Design review: a nanobody against a YciI family protein from Mucilaginibacter

The target is a YciI family protein from Mucilaginibacter, and the binder is a nanobody of 116 residues. Structures and outcomes alike are computed, not measured: every effect reported here rests on an interface score from a structure prediction model. Numbering is sequential along each chain, not an antibody scheme.

Target sequence: MTPVSAYKEPHHVMLVFEEKETVNPQHTCINERVNYYENLKNRGKVLLSGNFWNQAHDFIIVYVSSDTELEQIIDNDPAVRNNLLELVKAMPF
Starting design: QVQLVESGGGLVRTGGSLRLSCAASGSSDNRYIFKWYRQAPGLQREWIATIGRSKIIWYASSVEGRFTGSRENEETVYLYLNNLEPEDTAVYYCEVTIVDTDDTYWGQGTQVTVSS

Co-folded model of the target and the binder:
């Protein structure tokens, strides 16, 4: 018997990330993060990404079938894993 | 292998409050996503909340505003049950998923009984 989930059908979620203060910009994982989201995009899990006008935040729009999948995507983001970014908003639509 | 221990259930009057806890034990390298479920007699198990590693906690609409999740540390989460009604009577279960392996473990459950 499958549990009832808030994501009974796939959902779009806008994830907004904010830069964390860092003393070593050489720890950037730009290429790893690009590859991560490009792989997700090829699997139909990322629709759009970009930066806000002020450039203090970026966003990723993901397409997920469960809250477990959403949390796995967030936690496996290389910038999140390296404490370079943190998630500050998740807006389902 | 991961073991889960739920606690905090009990008998409470209508309008009362309880705090449930769930503690996972396993490798210190494990990264956990916790979920709370409940099951009343004769009904399907119902998802209540998901407590991942982000700041955001997800709730079922049936409990939003009355139940609050929190995470103390990597291995321990809470579920605060407020304004309890007899319809909240159920066995409450904790589930944990290991992010990297997708392995999932369940606790034995803790009984919550809400009386008039």
């Amino acid at each position: 018997m499958t549990p009832v989930s808030a994501y009974k059908e796939p959902h779009h979620v806008m994830l907004v990330f904010e830069e964390k203060e860092t003393v070593n910009p050489q720890h950037t994982c730009i290429n790893e993060r690009v590859n991560y989201y490009e792989n997700l995009k090829n699997r139909g899990k990322v629709l759009l990404s970009g930066n806000f006008w002020n450039q203090a935040h970026d966003f990723i729009i993901v397409y997920v079938s469960s809250d477990t999948e959403l949390e796995q995507i967030i936690d496996n983001d290389p910038a999140v894993r390296n404490n370079l970014l943190e998630l500050v908003k998740a807006m389902p639509f | 292998q991961v073991q889960l221990v739920e606690s905090g259930g009990g008998l409470v009057r209508t309008g009362g409050s309880l705090r449930l806890s769930c503690a996972a034990s396993g490798s210190s390298d494990n990264r956990y996503i916790f979920k709370w479920y409940r099951q009343a007699p004769g009904l399907q198990r119902e998802w209540i909340a998901t407590i991942g590693r982000s700041k955001i906690i997800w709730y079922a609409s049936s409990v939003e505003g009355r139940f609050t999740g929190s995470r103390e540390n990597e291995e321990t989460v809470y579920l605060y049950l407020n304004n309890l009604e007899p319809e909240d009577t159920a066995v409450y279960y904790c589930e944990v998923t290991i992010v990297d392996t997708d392995d999932t473990y369940w606790g034995q459950g803790t009984q919550v009984t809400v009386s008039s």

In the predicted pose, the starting design sits across an acidic helix of the target (D67 to D75) and a neighboring strand (L87 to A90). From CDR1, the binder's R31 forms a salt bridge with the target's D75, I33 packs on E71, and K35 pairs with D67. From CDR2, R53 also pairs with D75, K55 pairs with E86, I56 packs on L87 and K89, and W58 covers Y7, D67, L70 and A90. From CDR3, V99 packs on D75, D100 pairs with R81, and D102 hydrogen-bonds to Q72. This design is the first incumbent.

1. The first design carries G52→D + V99→A + D100→S, and its predicted binding is weaker than the incumbent's. G52, in CDR2, makes only slight contact with the target's E71. In CDR3, V99 packs on the target's D75 and D100 forms a salt bridge with R81. The model doesn't place the new side chains reliably, so their contacts can't be read. Alanine is smaller than valine and probably offers D75 less surface, but the three mutations can't be separated.

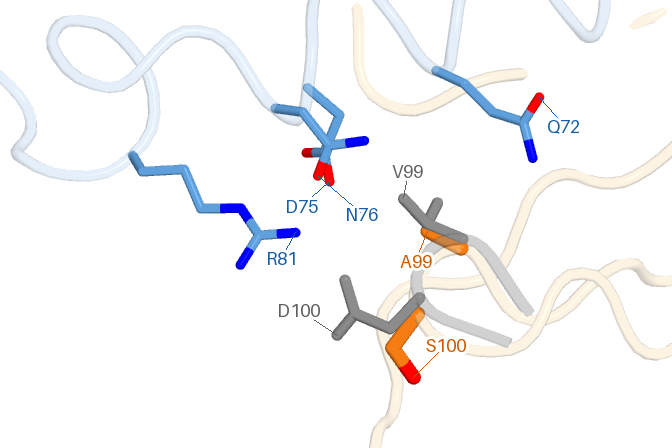
V99→A and D100→S (old side chains gray, new ones orange) laid onto the earlier pose, with the target's Q72, D75, N76 and R81 in blue. The close-ups each come from a single predicted structure, whose polar contacts are dashed; the text goes by what most predictions agree on, which may be fewer bonds.

2. I33→T + G52→K + I56→P comes out behind the incumbent in the prediction. The binder's I33, in CDR1, packs on the target's E71, while I56, in CDR2, packs on L87 and K89. G52 lies close to E71 with no side chain of its own. The variant's pose is too uncertain to show what replaces these contacts. One possible factor is bulk, since lysine puts a long chain where glycine has none, though the loss may equally come from the other two positions.

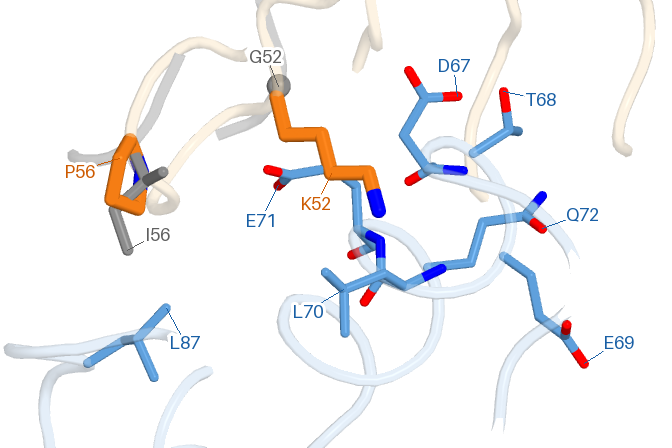
I56→P and G52→K laid onto the earlier pose, beside the target's helix residues D67 to Q72 and strand residue L87.

3. With R31→N + R53→Y + I56→F, the design ranks lower than the incumbent. Both of the binder's arginines form salt bridges with the target's D75, R31 from CDR1 and R53 from CDR2, and R31 also hydrogen-bonds to N76. I56 packs on L87 and K89. No trustworthy placement is available for the new side chains. Asparagine and tyrosine are both uncharged, so the likely cost is the loss of positive charge facing D75. The share due to phenylalanine is unknown.

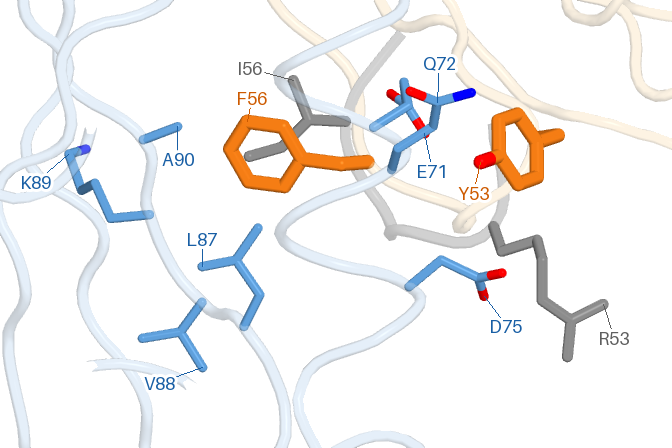
I56→F and R53→Y, with the target's E71, Q72 and D75 on the helix and L87 to A90 on the strand.

4. G52→D + R53→H is predicted to weaken binding. Both positions are in CDR2: G52 lies against the target's E71, and R53 both packs on D75 and forms a salt bridge with it. The new contacts can't be read with confidence. Histidine is mostly uncharged at neutral pH, so it is probably a poorer partner for D75 than arginine is. Aspartate also brings a negative charge near E71, and the pair doesn't show which change matters more.

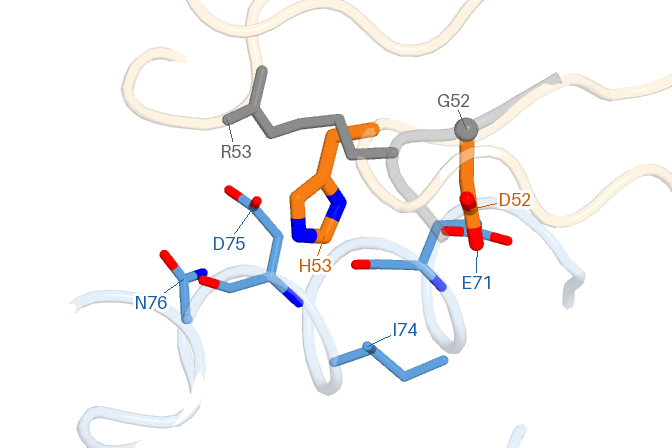
R53→H and G52→D laid onto the earlier pose, near the target's E71, I74, D75 and N76.

5. V99→T, a single mutation in CDR3, leaves predicted binding about level with the incumbent, which stays in place. The binder's T99 still packs on the target's D75, as V99 does, and adds a hydrogen bond to R81. Elsewhere, I33 gains packing on Q72. Threonine is close to valine in size, which may be why the packing survives. The added hydrogen bond brings no visible gain in the ranking.

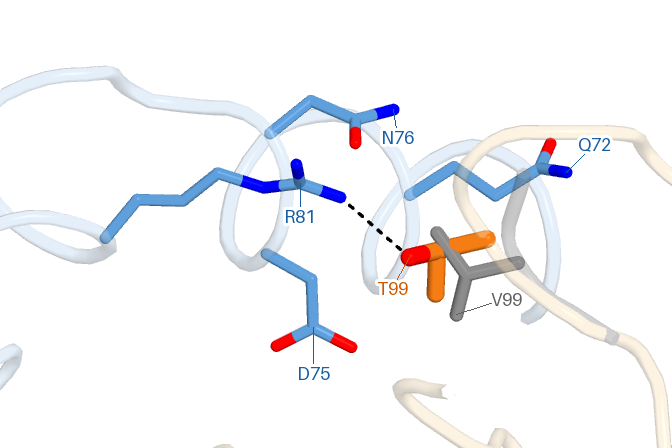
V99→T, with the target's Q72, D75, N76 and R81.

6. R31→L + T50→V gives a design whose predicted affinity is lower than the incumbent's. In CDR1, R31 holds the target's D75 through a salt bridge and N76 through a hydrogen bond. In CDR2, T50 packs on D67 and hydrogen-bonds to it. The model gives no dependable view of the replacements. Both swap a polar side chain for a greasy one beside an acidic residue, a plausible reason for the loss, but neither is tested alone here.

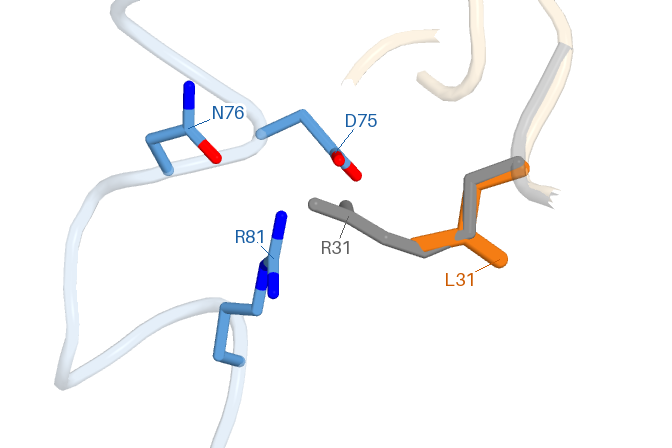
R31→L laid onto the earlier pose, with the target's D75, N76 and R81.

7. I33→V, alone in CDR1, ranks lower than the incumbent. The binder's I33 packs on the target's E71, in the middle of the acidic helix. How V33 sits can't be said, because its modelled position is unreliable. Valine is one carbon shorter than isoleucine and equally greasy, so the likely cost is lost contact surface. Here the outcome belongs to this one position.

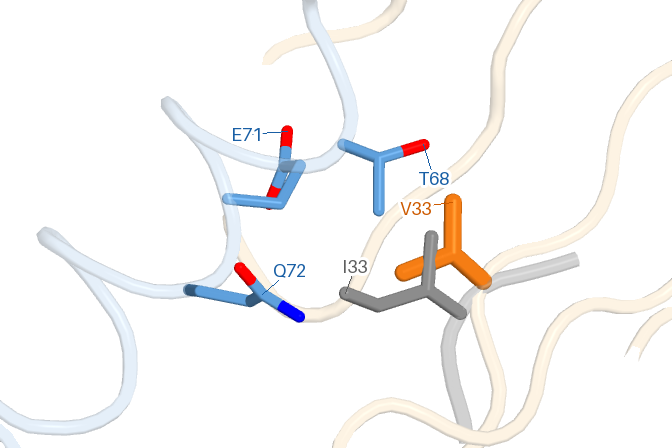
I33→V, with the target's T68, E71 and Q72.

8. R31→K, again a single mutation in CDR1, is predicted to weaken binding. R31 forms a salt bridge with the target's D75, hydrogen-bonds to N76, and packs on R81 despite the like charge. The pose of K31 is not clear enough to compare. Lysine keeps the positive charge, so charge alone doesn't seem to be enough. Arginine has more hydrogen-bonding groups, which may help it serve D75 and N76 together.

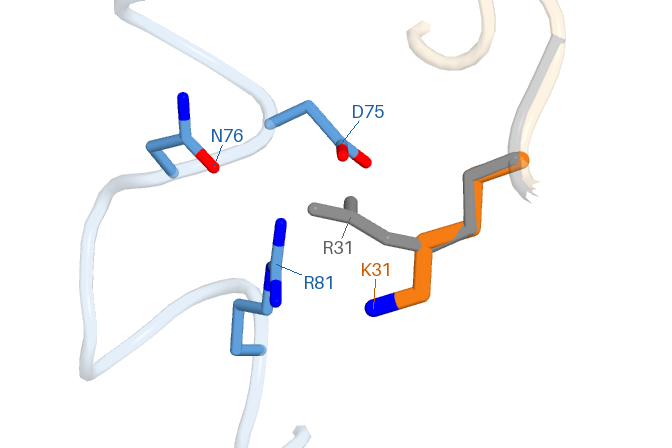
R31→K laid onto the earlier pose, with the target's D75, N76 and R81.

9. V99→I + D100→A + D103→E, all in CDR3, comes out ahead in the prediction and becomes the new incumbent. The binder's I99 keeps the packing on the target's D75. A100 gives up the salt bridge that D100 makes with R81, and position 103 has no steady target contact before or after. The contacts therefore don't explain the gain, and no single mutation can be credited. In this combination, at least, losing the R81 salt bridge is tolerated.

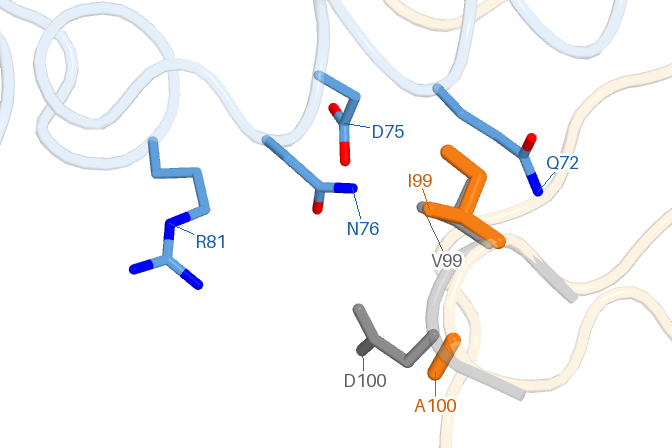
V99→I and D100→A, with the target's Q72, D75, N76 and R81.

10. Adding G52→K + I56→F + W58→L to the new incumbent gives much weaker predicted binding. All three positions are in CDR2. I56 packs on the target's L87, K89 and A90, while W58 packs on L70, A90 and P92 and hydrogen-bonds to E71. The variant has no reliable pose to compare. Leucine is smaller than tryptophan and can't form a side-chain hydrogen bond, so losing W58 is a likely part of the damage, though not a proven one.

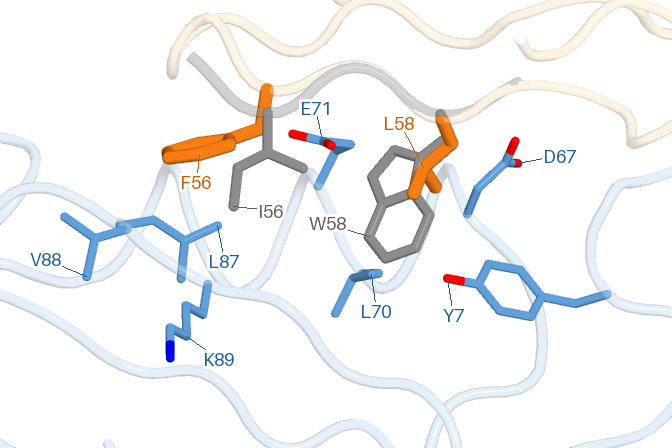
W58→L and I56→F laid onto the earlier pose, with the target's Y7, D67, L70, E71 and strand residues L87 to K89.

11. D102→Y, on its own in CDR3, ranks far lower than the incumbent. The binder's D102 hydrogen-bonds to the target's Q72. The model can't place Y102 with confidence, so whether any of that contact survives is unknown. Tyrosine is much larger than aspartate and carries no charge, and a reasonable inference is that this spot suits a small polar side chain better than a bulky aromatic one.

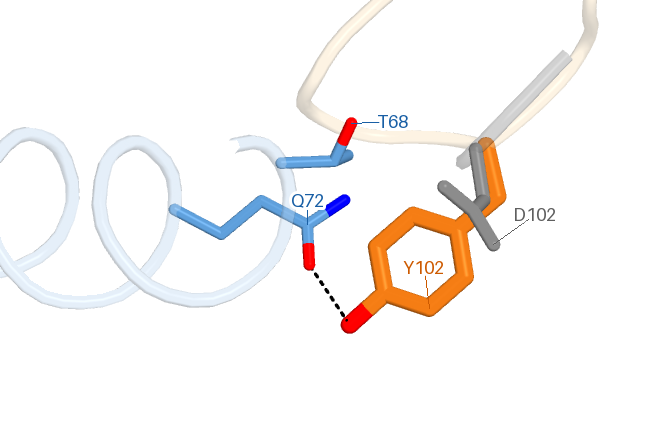
D102→Y, with the target's T68 and Q72.

12. S54→R, a single mutation in CDR2, is predicted to strengthen binding by a large margin, and the design becomes the incumbent. S54 packs only on the target's L87. R54 packs on I74 and L87 and forms a salt bridge with D75, so a positive charge opposite an acid is the likely reason. The pose also shifts: the binder's I33 gains packing on D67, and K35 and W47 gain it on Y7. In exchange, hydrogen bonds from R31 to N76, K35 to T68 and T50 to D67 are lost.

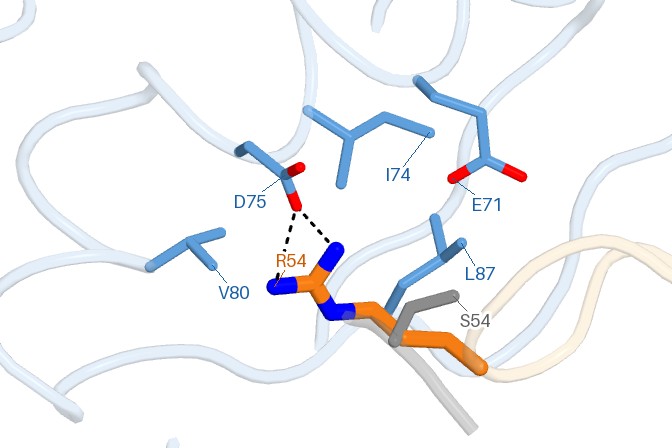
S54→R, with the target's E71, I74, D75, V80 and L87.

13. G52→R + I56→F, both in CDR2, makes predicted binding far weaker than the incumbent's. Yet the binder's R52 gains salt bridges with the target's D67 and E71, and F56 moves from L70 to pack on L87, V88 and K89. The pose shifts as well: R53 loses its packing on E71 and its backbone hydrogen bond there, and K55 loses its packing on V88. The contacts alone don't explain so large a drop. They do show that extra salt bridges needn't raise the ranking.

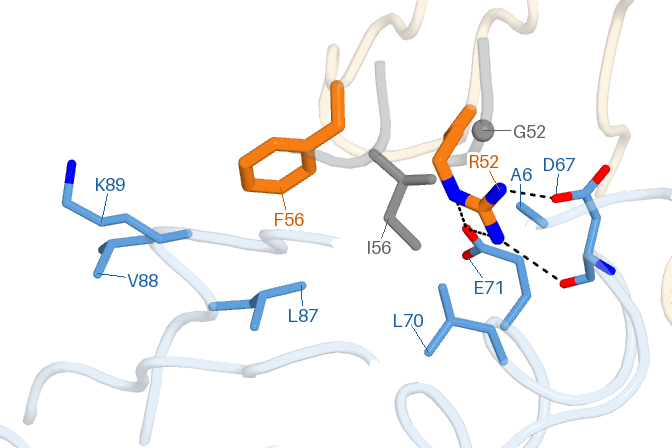
I56→F and G52→R, with the target's A6, D67, L70, E71 and strand residues L87 to K89.

14. R31→M + R53→G + W58→H falls far behind the incumbent in the prediction. R31 and R53 both form salt bridges with the target's D75, and R53 also packs on E71. W58 packs on P10, V13, L70 and P92 and hydrogen-bonds to the backbone of A90. What the new side chains do can't be determined from the model. Methionine and glycine carry no charge, so weaker attraction to D75 is a likely factor, alongside an unknown share from losing the tryptophan.

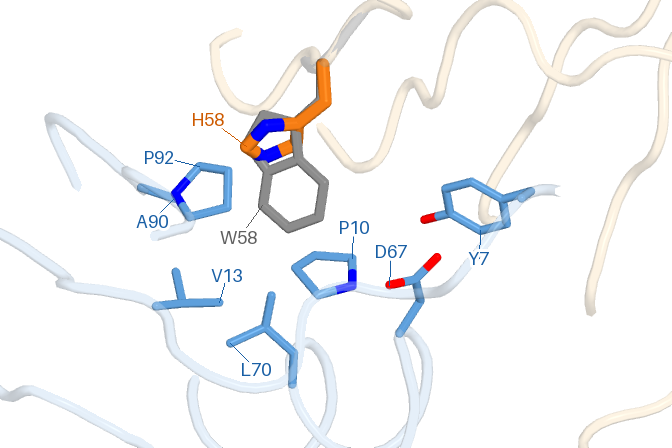
W58→H laid onto the earlier pose, with the target's Y7, P10, V13, D67, L70, A90 and P92.

15. K35→L, alone in CDR1, lowers predicted affinity relative to the incumbent. The binder's K35 packs on the target's Y7 and forms a salt bridge with D67. L35 does neither and packs on K8 instead. Around it, W47 gains packing on S5, W58 trades P10 for Y7, and E95 forms a salt bridge with K8. Leucine can't pair with an acid, so the lost charge partner for D67 is the likely cause, and the new contacts don't make up for it.

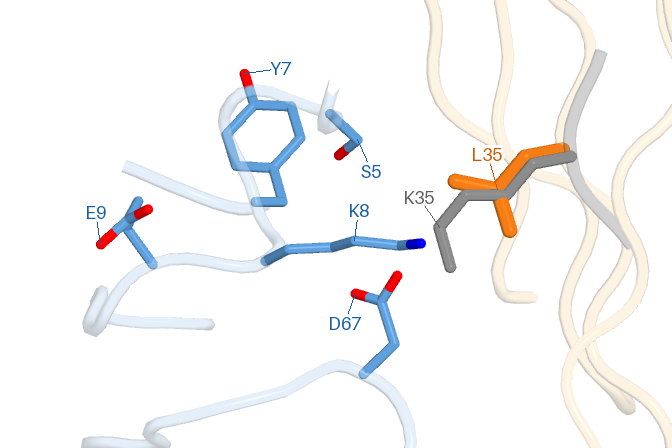
K35→L, with the target's S5, Y7, K8, E9 and D67.

16. S28→P + K55→V ranks higher than the incumbent and replaces it. The binder's K55, in CDR2, packs on the target's V88, while V55 packs on L87, V88 and K89. Position 28, in CDR1, has no steady target contact with either residue. A greasy side chain probably suits this greasy stretch of strand better than a charged one. Even so, the proline could contribute in a way the contacts don't show, so the gain belongs to the pair.

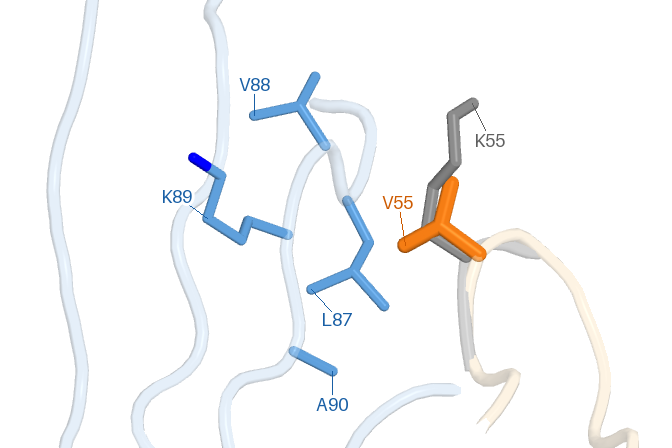
K55→V, with the target's strand residues L87, V88, K89 and A90.

17. R31→Y + I56→N + W58→Y gives weaker predicted binding than the incumbent. Y31 has no steady target contact, so the salt bridge with the target's D75 is gone. N56 hydrogen-bonds to E71 but gives up the packing of I56 on L70, L87 and A90. Y58 keeps A90 and P92 but loses P10, V13 and L70, and T50 loses its hydrogen bond to Y7. The likely reason is the combined loss of charge pairing and greasy contact, which can't be divided among the three.

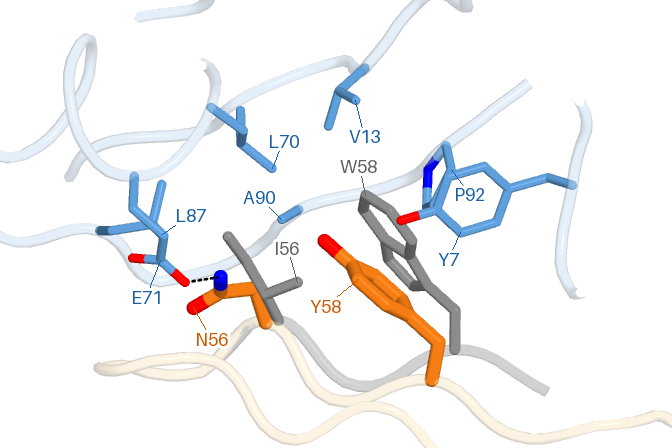
W58→Y and I56→N, with the target's Y7, V13, L70, E71, L87, A90 and P92.

The best design overall is the one from paragraph 16. It differs from the start by S28→P, S54→R, K55→V, V99→I, D100→A and D103→E, and it ranks far higher in the prediction.

Final design: QVQLVESGGGLVRTGGSLRLSCAASGSPDNRYIFKWYRQAPGLQREWIATIGRRVIIWYASSVEGRFTGSRENEETVYLYLNNLEPEDTAVYYCEVTIIATDETYWGQGTQVTVSS

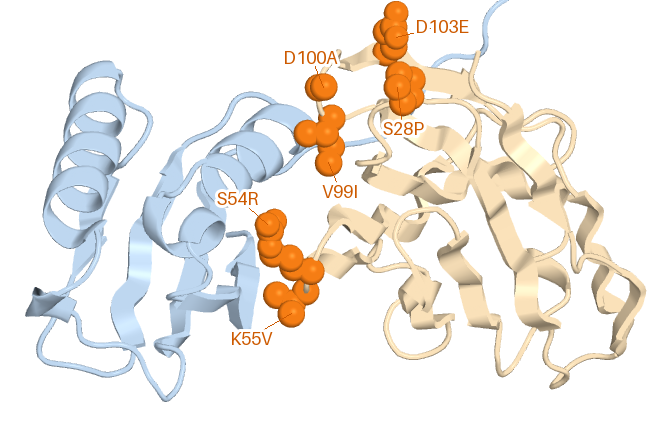
The whole final complex, target pale blue and binder pale orange, with side chains that differ from the start shown as orange spheres.

What this target wants from a binder, as far as the predictions go, is positive charge over its acidic helix and greasy side chains along the strand beside it. The clearest evidence comes from mutations made alone. An arginine at 54, reaching D75, I74 and L87, is strongly favored over serine. Arginine is favored at 31, opposite D75, where even lysine ranks lower. Lysine is favored over leucine at 35, where it pairs with D67 and packs on Y7. Isoleucine is favored at 33 even over valine, and aspartate at 102 is much preferred to tyrosine.

Other preferences rest on combined mutations and deserve more doubt. R53, I56 and W58 look worth keeping, since every design that changes them ranks lower, but none is tested alone. T50 is in the same position on a single trial. Valine at 55 seems to suit L87 and V88, and isoleucine at 99 appears in a favored combination, while threonine there is neutral. The salt bridge from D100 to R81 appears dispensable.

The predictions advise against filling G52: aspartate, lysine and arginine there all appear in designs that rank lower, though always with other mutations. They also advise against trading the charges that face D67 and D75 for neutral side chains, and against counting salt bridges as gains in themselves. Testing G52, R53, I56 and W58 one at a time would settle most of what remains unclear in the model, and only experiment can show whether any of these designs binds.